Designing a binder for a Thermoactinomyces head-tail adaptor protein

How does a small protein hold on to a surface where oily side chains sit among charged and polar ones? Burying a hydrophobic group releases ordered water, but burying a polar group costs energy unless it finds a partner. That is the problem posed by this site, built mostly of strands, on a head-tail adaptor protein from Thermoactinomyces.

The target sequence is: MAWIPMKDKIKITKLEGIDGWGEPIWGESREVKGRISEQTRIVLNQNGEEVSSRYTLYVSPKEVIRYGDKIEFTDSSGLTISGEPLSIKAIKDYGGKVILRKVSLR

We start from this 91-residue minibinder: GKKTYYLTIINFEDANGSDGIFVGSENFPPEKVREFLDKLLGSDLRDATEDDIKKKVREFFGLDDDVEVEAKIIEDDDEKIFSIRYTKEED

Computed backbone of the complex, before any changes:
């Protein structure tokens, strides 16, 4: 058992809007550090539908991530992954303070 | 006055067992949190109870018997979370 630091590099691009053709309008990008878990799970998306998630990201609670944002990183096999959040949850301490943001990805 | 301390231990799980430990804290010196983490690295937290965690916290931080340590466990497929709080008098 080992301490796993939050050392994975993750690029987050803000969704600014949708154009008249249904294509995303991308805003600012930023790189953050987090922890990536590569474990397949079934999660519920915003529509209550069961979908398969292959990646779970844990990031600082200071990082604001919204549905529709673009998330990019390199997985353990060296593949560049690009996707959007399927599920966004908070991990809280005993007093209800958010201490980690948990994001499921396809 | 009284001061409240928060400690959160997250044991990350994967298909092969425990994948790592995260420790979040409130009001602790970082060096003390790191020493606590080092002691946890030899422990199997998958089967730990609330009482097990309370005992570890009490012992490591040298808490007197009159200090009430509160703990709760939240567990799912991805992680097991121990949320801990205690309050003690500060001079």
């Amino acid at each position: 058992m080992a301490w796993i630091p939050m050392k994975d590099k993750i690029k987050i691009t803000k969704l600014e809007g949708i154009d008249g053709w249904g294509e995303p309008i991308w805003g600012e990008s930023r790189e953050v550090k987090g922890r990536i878990s590569e474990q397949t799970r079934i999660v519920l998306n915003q529509n209550g539908e069961e979908v398969s998630s292959r990646y779970t990201l844990y990031v600082s609670p200071k990082e604001v991530i919204r549905y529709g944002d673009k998330i990019e990183f390199t997985d353990s096999s060296g593949l560049t992954i690009s996707g959007e959040p399927l599920s966004i949850k908070a991990i809280k301490d005993y007093g209800g303070k958010v201490i980690l943001r948990k994001v499921s990805l396809r | 006055g009284k001061k409240t301390y928060y400690l959160t231990i997250i044991n990350f799980e994967d298909a092969n067992g425990s994948d790592g430990i995260f420790v979040g804290s409130e009001n602790f010196p970082p060096e003390k949190v790191r020493e606590f983490l080092d002691k946890l690295l030899g422990s199997d937290l998958r089967d730990a109870t609330e009482d097990d965690i309370k005992k570890k916290v009490r012992e490591f931080f040298g808490l007197d018997d009159d200090v009430e340590v509160e703990a709760k466990i939240i567990e799912d497929d991805d992680e097991k979370i121990f949320s801990i709080r205690y309050t003690k008098e500060e001079d």

Nothing here is measured in a lab: the structures are predicted, and each effect is judged from the computed interface. Every round makes substitutions in the binder and compares the result with the current lead, the best design so far. Because they come in groups, we can seldom say which substitution is responsible.

We begin with A15K + I21L + G24A, and the design ranks better. Binder A24, in the second strand, now rests against target I99, which the glycine did not steadily reach. L21 only grazes target I4, as the isoleucine did, and loop residue K15 has no lasting partner. The added hydrophobic contact may help. All three substitutions enter the current lead.

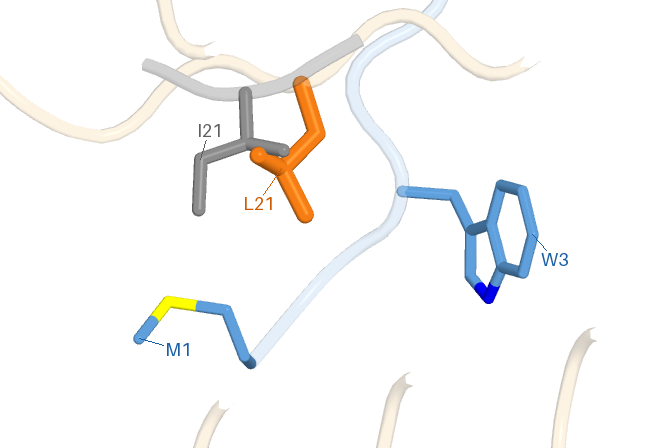
I21L near target M1 and W3, with the old side chain in gray, the new one in orange and the target's residues in blue. Throughout, dashed lines are the polar contacts of just the one model drawn; only those that persist from model to model count as bonds in the text.

With F22L + E26D, predicted affinity increases. Binder F22 lay against target L100; with leucine there, the binder repositions and this residue's backbone hydrogen-bonds to that of target I4. Binder D26, in a loop, trades a faint contact with target K97 for a hydrogen bond to the M1 backbone. The gain plausibly comes from strand pairing with the target's N-terminal segment, even though binder A24 leaves target I99. Both substitutions are carried forward.

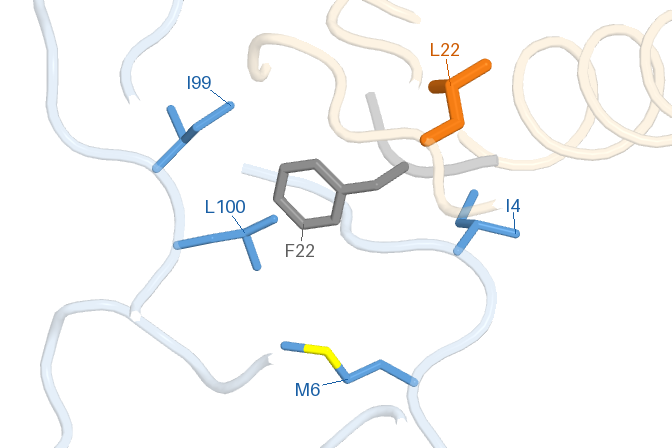
F22L with target I4, M6, I99 and L100.

Next comes E70D + I81M, which ranks about the same. Binder position 70, in the third strand, still meets target Y94, and position 81, in the fourth, still meets target I91. Each keeps its chemical character and its partner. The current lead stays.

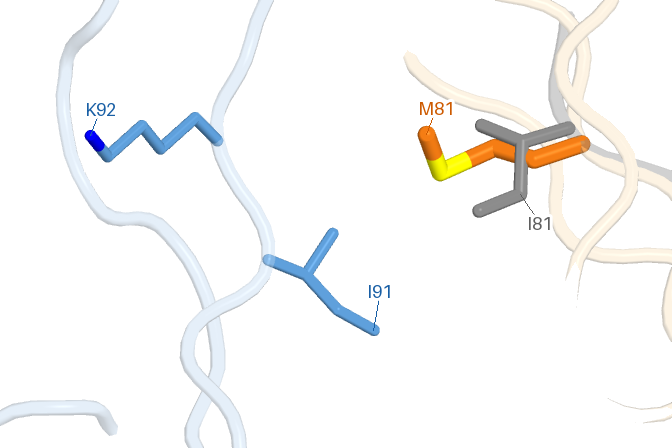
I81M beside target I91 and K92.

I10A + E70K sends computed binding sharply down. Binder I10, in the first strand, lay against target Y58, whereas alanine just brushes target I4. K70 remains on target Y94, but the binder moves and its D19 loses a salt bridge to target R35. Removing hydrophobic bulk at position 10 is the likelier cause, and we discard the pair.

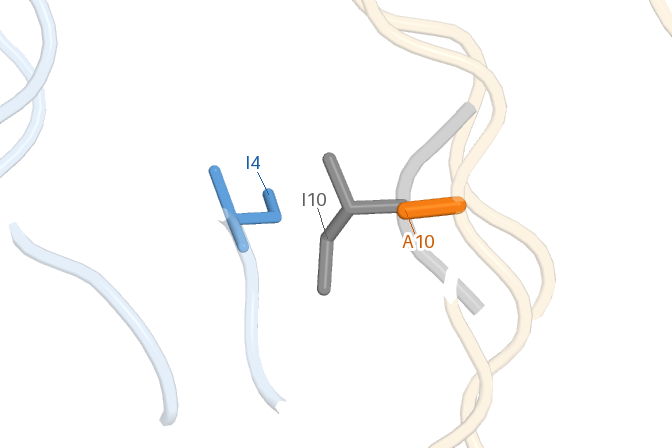
I10A near target I4, with the old binder laid onto the new pose.

N16G + V33A + L37Y + K39V is favored by the calculation. In the binder's helix, Y37 covers target I4 and P5 where leucine reached only I4, while the smaller A33 draws back from I4. Neither G16 nor V39 holds a steady contact. Elsewhere, binder N11, S18 and D19 gain hydrogen bonds to target R41, R35 and S37, respectively. The broader ring and the rearranged loop may both contribute. This becomes the current lead.

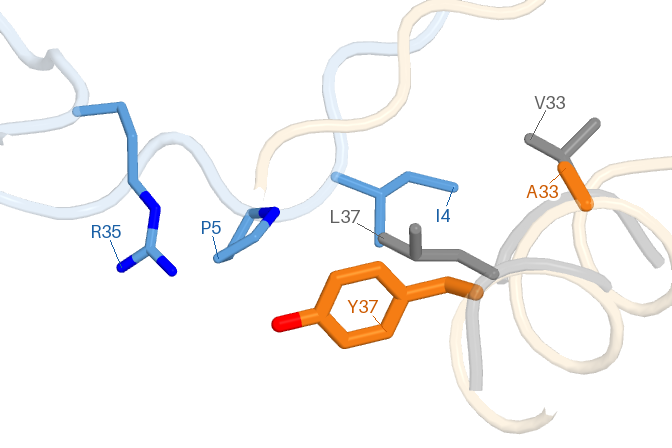
L37Y and V33A with target I4, P5 and R35.

N11D + L22W + A24I ranks worse. The larger binder residues touch more of the target, W22 reaching P5 and M6 and I24 reaching I99, among others. Yet the binder shifts, and its backbone hydrogen bonds to target I4 and A2 disappear. Binder D11 also loses the asparagine's bonds to target R41 and Y58. Extra contact apparently cannot replace these bonds, so we keep the current lead.

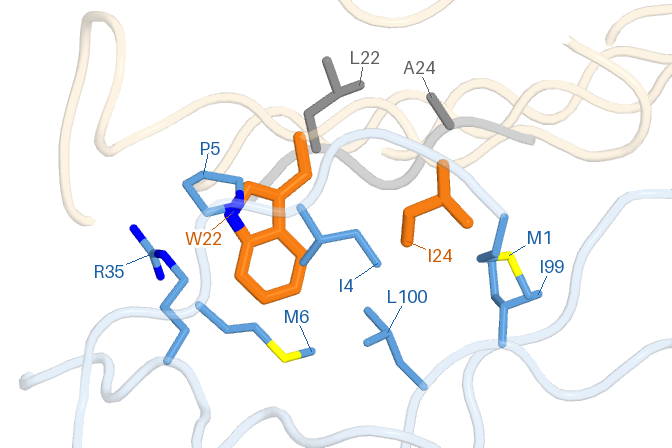
L22W and A24I with target M1, I4, P5, M6, R35, I99 and L100.

Y6D + L21V is predicted to destabilize the complex. In the current lead, binder L21 nestles among target W3, I4, R35, Y58 and L100; the shorter valine retains only R35 and Y58. In the first strand, binder Y6 lay across target D93, Y94 and G95, and aspartate instead puts a negative charge near D93. Poorer filling and repulsion could both matter. Neither substitution is kept.

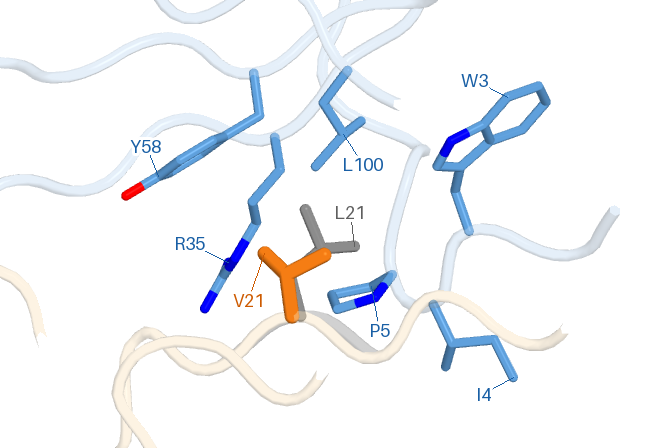
L21V with target W3, I4, P5, R35, Y58 and L100.

For I10V + G20E + L22W + D26V, predicted affinity decreases steeply. Binder E20 forms a salt bridge with target R35, replacing the glycine's backbone hydrogen bond. Meanwhile binder V10 leaves target Y58, V26 loses the bond to target M1, and W22 again spreads out without pairing with target I4. The binder shifts, probably because several anchors go at once, and the variant is dropped.

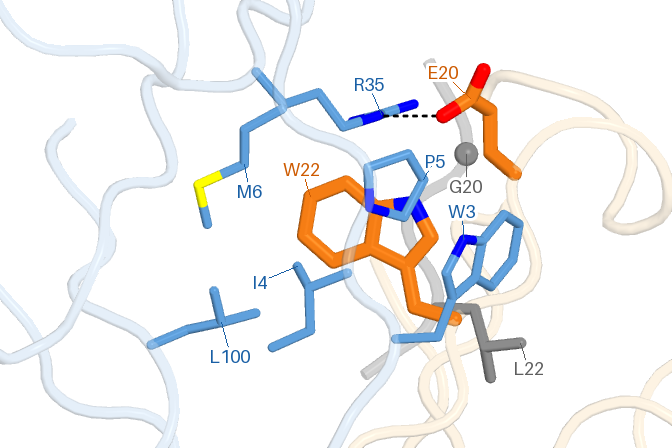
L22W and G20E with target W3, I4, P5, M6, R35 and L100.

L21D + E70T + S83V ranks far worse. The model cannot place this binder reliably, so there are no new contacts to read. Previously, binder E70 touched target Y94 and binder S83 hydrogen-bonded to its backbone. A charge in the largely hydrophobic surroundings of binder L21 is a plausible culprit. The current lead stands.

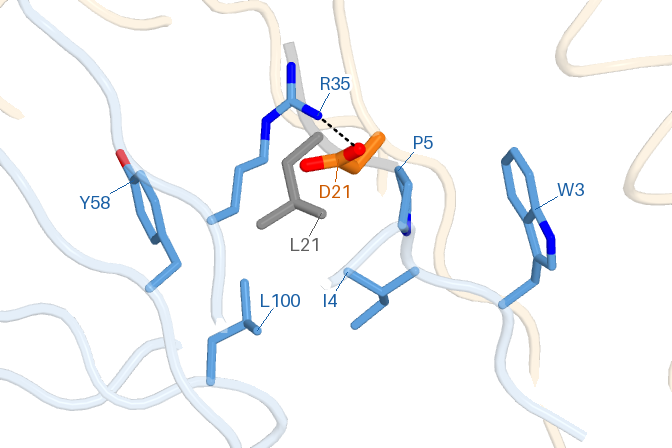
L21D with target W3, I4, P5, R35, Y58 and L100.

L21Q + K72E is strongly disfavored by the calculation. Binder Q21 keeps only target I4 of the leucine's neighbors, while E72, in the third strand, stays against target Y94. The binder moves, and its I10 comes off target Y58. Even an uncharged polar group seems ill suited to position 21, and we leave this pair behind.

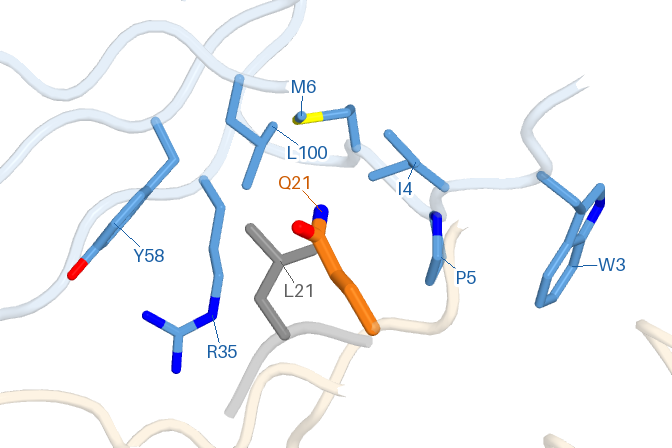
L21Q with target W3, I4, P5, M6, R35, Y58 and L100.

With L21F + I81L, computed binding goes down. Binder F21 retains target R35, Y58 and L100 but loses W3 and I4, while L81 still meets target I91. Both substitutions are hydrophobic, which suggests that shape matters too: a flat ring may not fit where leucine does. Neither is adopted.

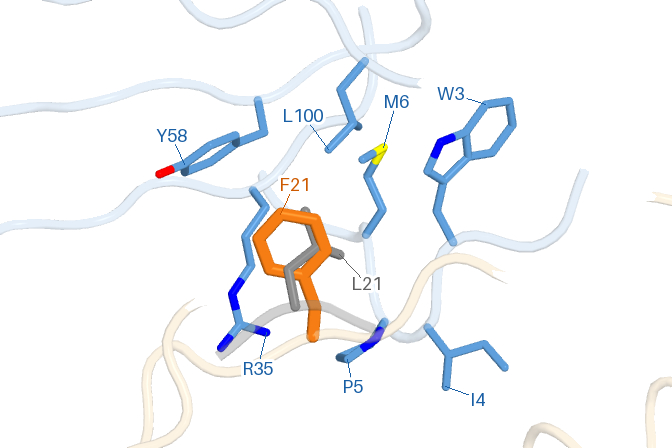
L21F with target W3, I4, P5, M6, R35, Y58 and L100.

Y6N + G20V + E70K + D78G leaves predicted affinity about unchanged. Binder N6 touches only target D93, V20 preserves the backbone bond to target R35, and K70 stays on target Y94. In a binder loop, G78 gives up the aspartate's bond to the target I42 backbone. New contacts from binder I10 and F12 may offset the losses. Seeing E70K tolerated here adds to our suspicion of I10A. The current lead remains.

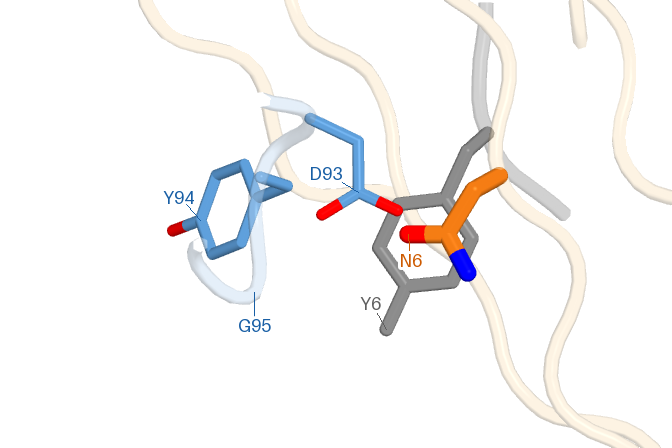
Y6N beside target D93, Y94 and G95.

The calculation shows no real preference for D19R + R85Y. Binder D19 hydrogen-bonded to target S37, Q39 and the E38 backbone. Arginine instead reaches target D8 and the I36 backbone, while approaching the like-charged R35. Binder Y85, in the fourth strand, lies on target Y94 as its predecessor did. One polar network seems to replace another, and we stay with the current lead.

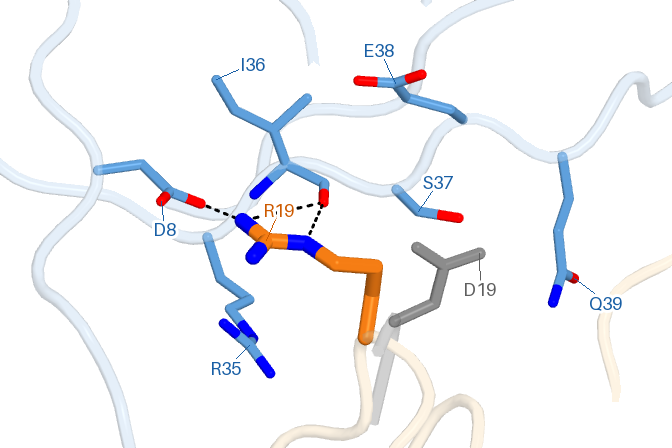
D19R with target D8, R35, I36, S37, E38 and Q39.

D19Q + L22V + A71S ranks worse. Binder Q19 exchanges the aspartate's network for a hydrogen bond to target R35. V22 keeps its backbone pairing with target I4 but loses the side-chain contact, and position 71 hardly meets target Y94 either way. These losses may add up; the variant is set aside.

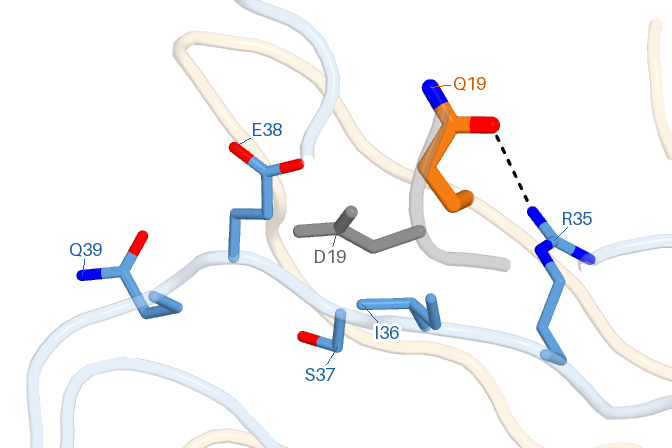
D19Q with target R35, I36, S37, E38 and Q39.

L21H + V23I + D78E + I84W brings a large fall in computed binding. No dependable complex emerges. In the current lead, binder V23 sits among target M1, W3, I99 and L100, binder D78 touches target R41, and binder I84 skims target Y94. A polar ring at position 21 might disturb the hydrophobic cluster, but any of these substitutions could contribute. None is retained.

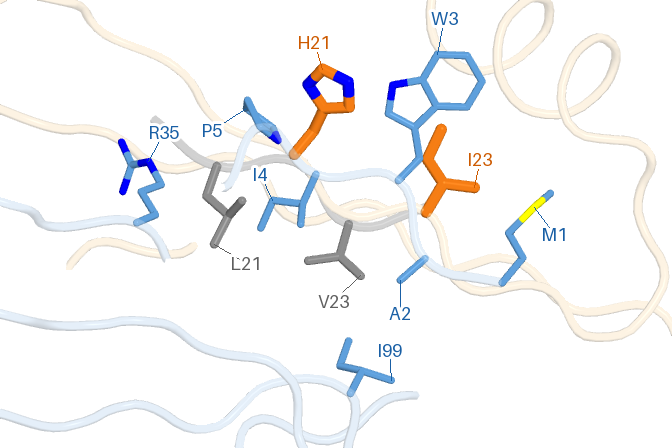
L21H and V23I with target M1, A2, W3, I4, P5, R35 and I99.

N11M + Y37F is disfavored by the calculation. Binder F37 covers target I4 and P5 just as tyrosine did. Binder M11, however, cannot reproduce the asparagine's hydrogen bonds to target R41 and Y58, and binder S18 and D19 lose bonds too. That points toward the loop, and the current lead holds.

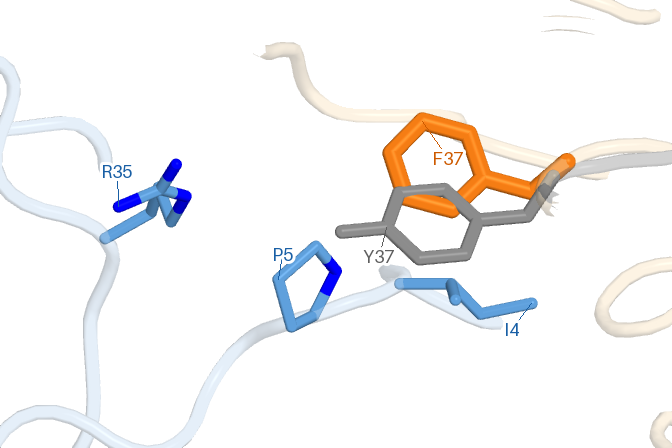
Y37F with target I4, P5 and R35.

N11D + L22N is predicted to destabilize the complex greatly. Binder D11 again has no steady partner, perhaps because aspartate lacks asparagine's hydrogen-bond donor. Binder N22 leaves target I4 for W3, abandoning the backbone pairing as the binder shifts. We do not take either forward.

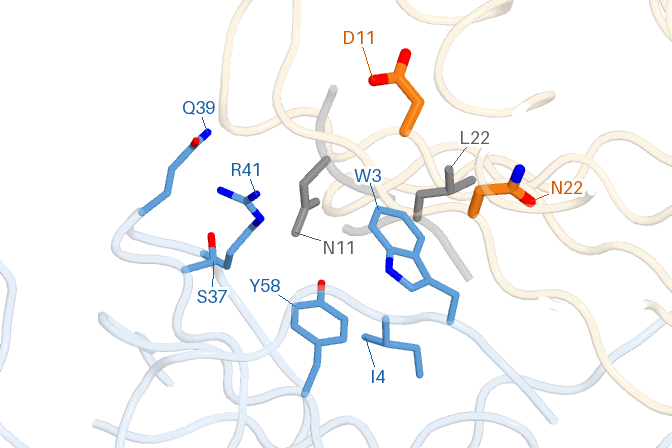
L22N and N11D with target W3, I4, S37, Q39, R41 and Y58.

G17D + D78E + I84F + R85S ranks far worse. The model finds no trustworthy arrangement. Beforehand, binder G17 grazed target R35, binder D78 bonded to the target I42 backbone, and binder I84 and R85 lay by target Y94. The contacts do not explain a fall this large, and the variant is rejected.

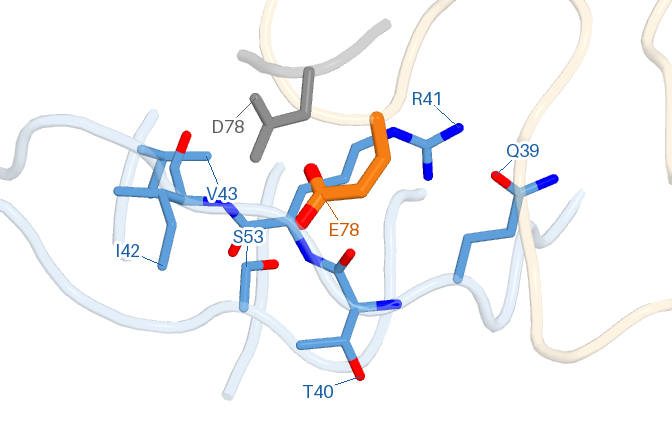
D78E with target Q39, T40, R41, I42, V43 and S53, the variant laid onto the earlier design's pose.

The best design overall comes from round five and combines A15K + N16G + I21L + F22L + G24A + E26D + V33A + L37Y + K39V. It ranks far better than the start, with a confidently predicted interface.

Its sequence is: GKKTYYLTIINFEDKGGSDGLLVASDNFPPEKAREFYDVLLGSDLRDATEDDIKKKVREFFGLDDDVEVEAKIIEDDDEKIFSIRYTKEED

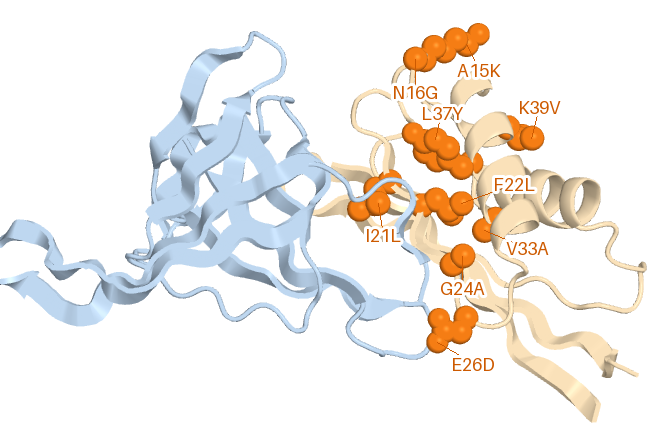
The final complex, with the target in pale blue, the binder in pale orange and side chains that differ from the start as orange spheres.

So what does this target want? The predictions favor a binder strand that pairs with target A2 and I4, using alanine at binder position 24 and leucine at 22. Alongside, binder L21 and V23 cover the hydrophobic patch around target W3 and L100, binder I10 meets target Y58, and an aromatic ring at 37 covers target I4 and P5.

Around that center, they favor asparagine at binder position 11 and a well-partnered polar residue at 19. Binder D76, D77 and E79 face target K89 and K102, though their charges go untested. Binder positions 70 and 81 tolerate some variety.

Remembering that the substitutions come in groups, the predictions argue against polar, charged, smaller or aromatic replacements for binder L21, against shrinking I10, and against bulk at 22 and 24 that costs the backbone pairing.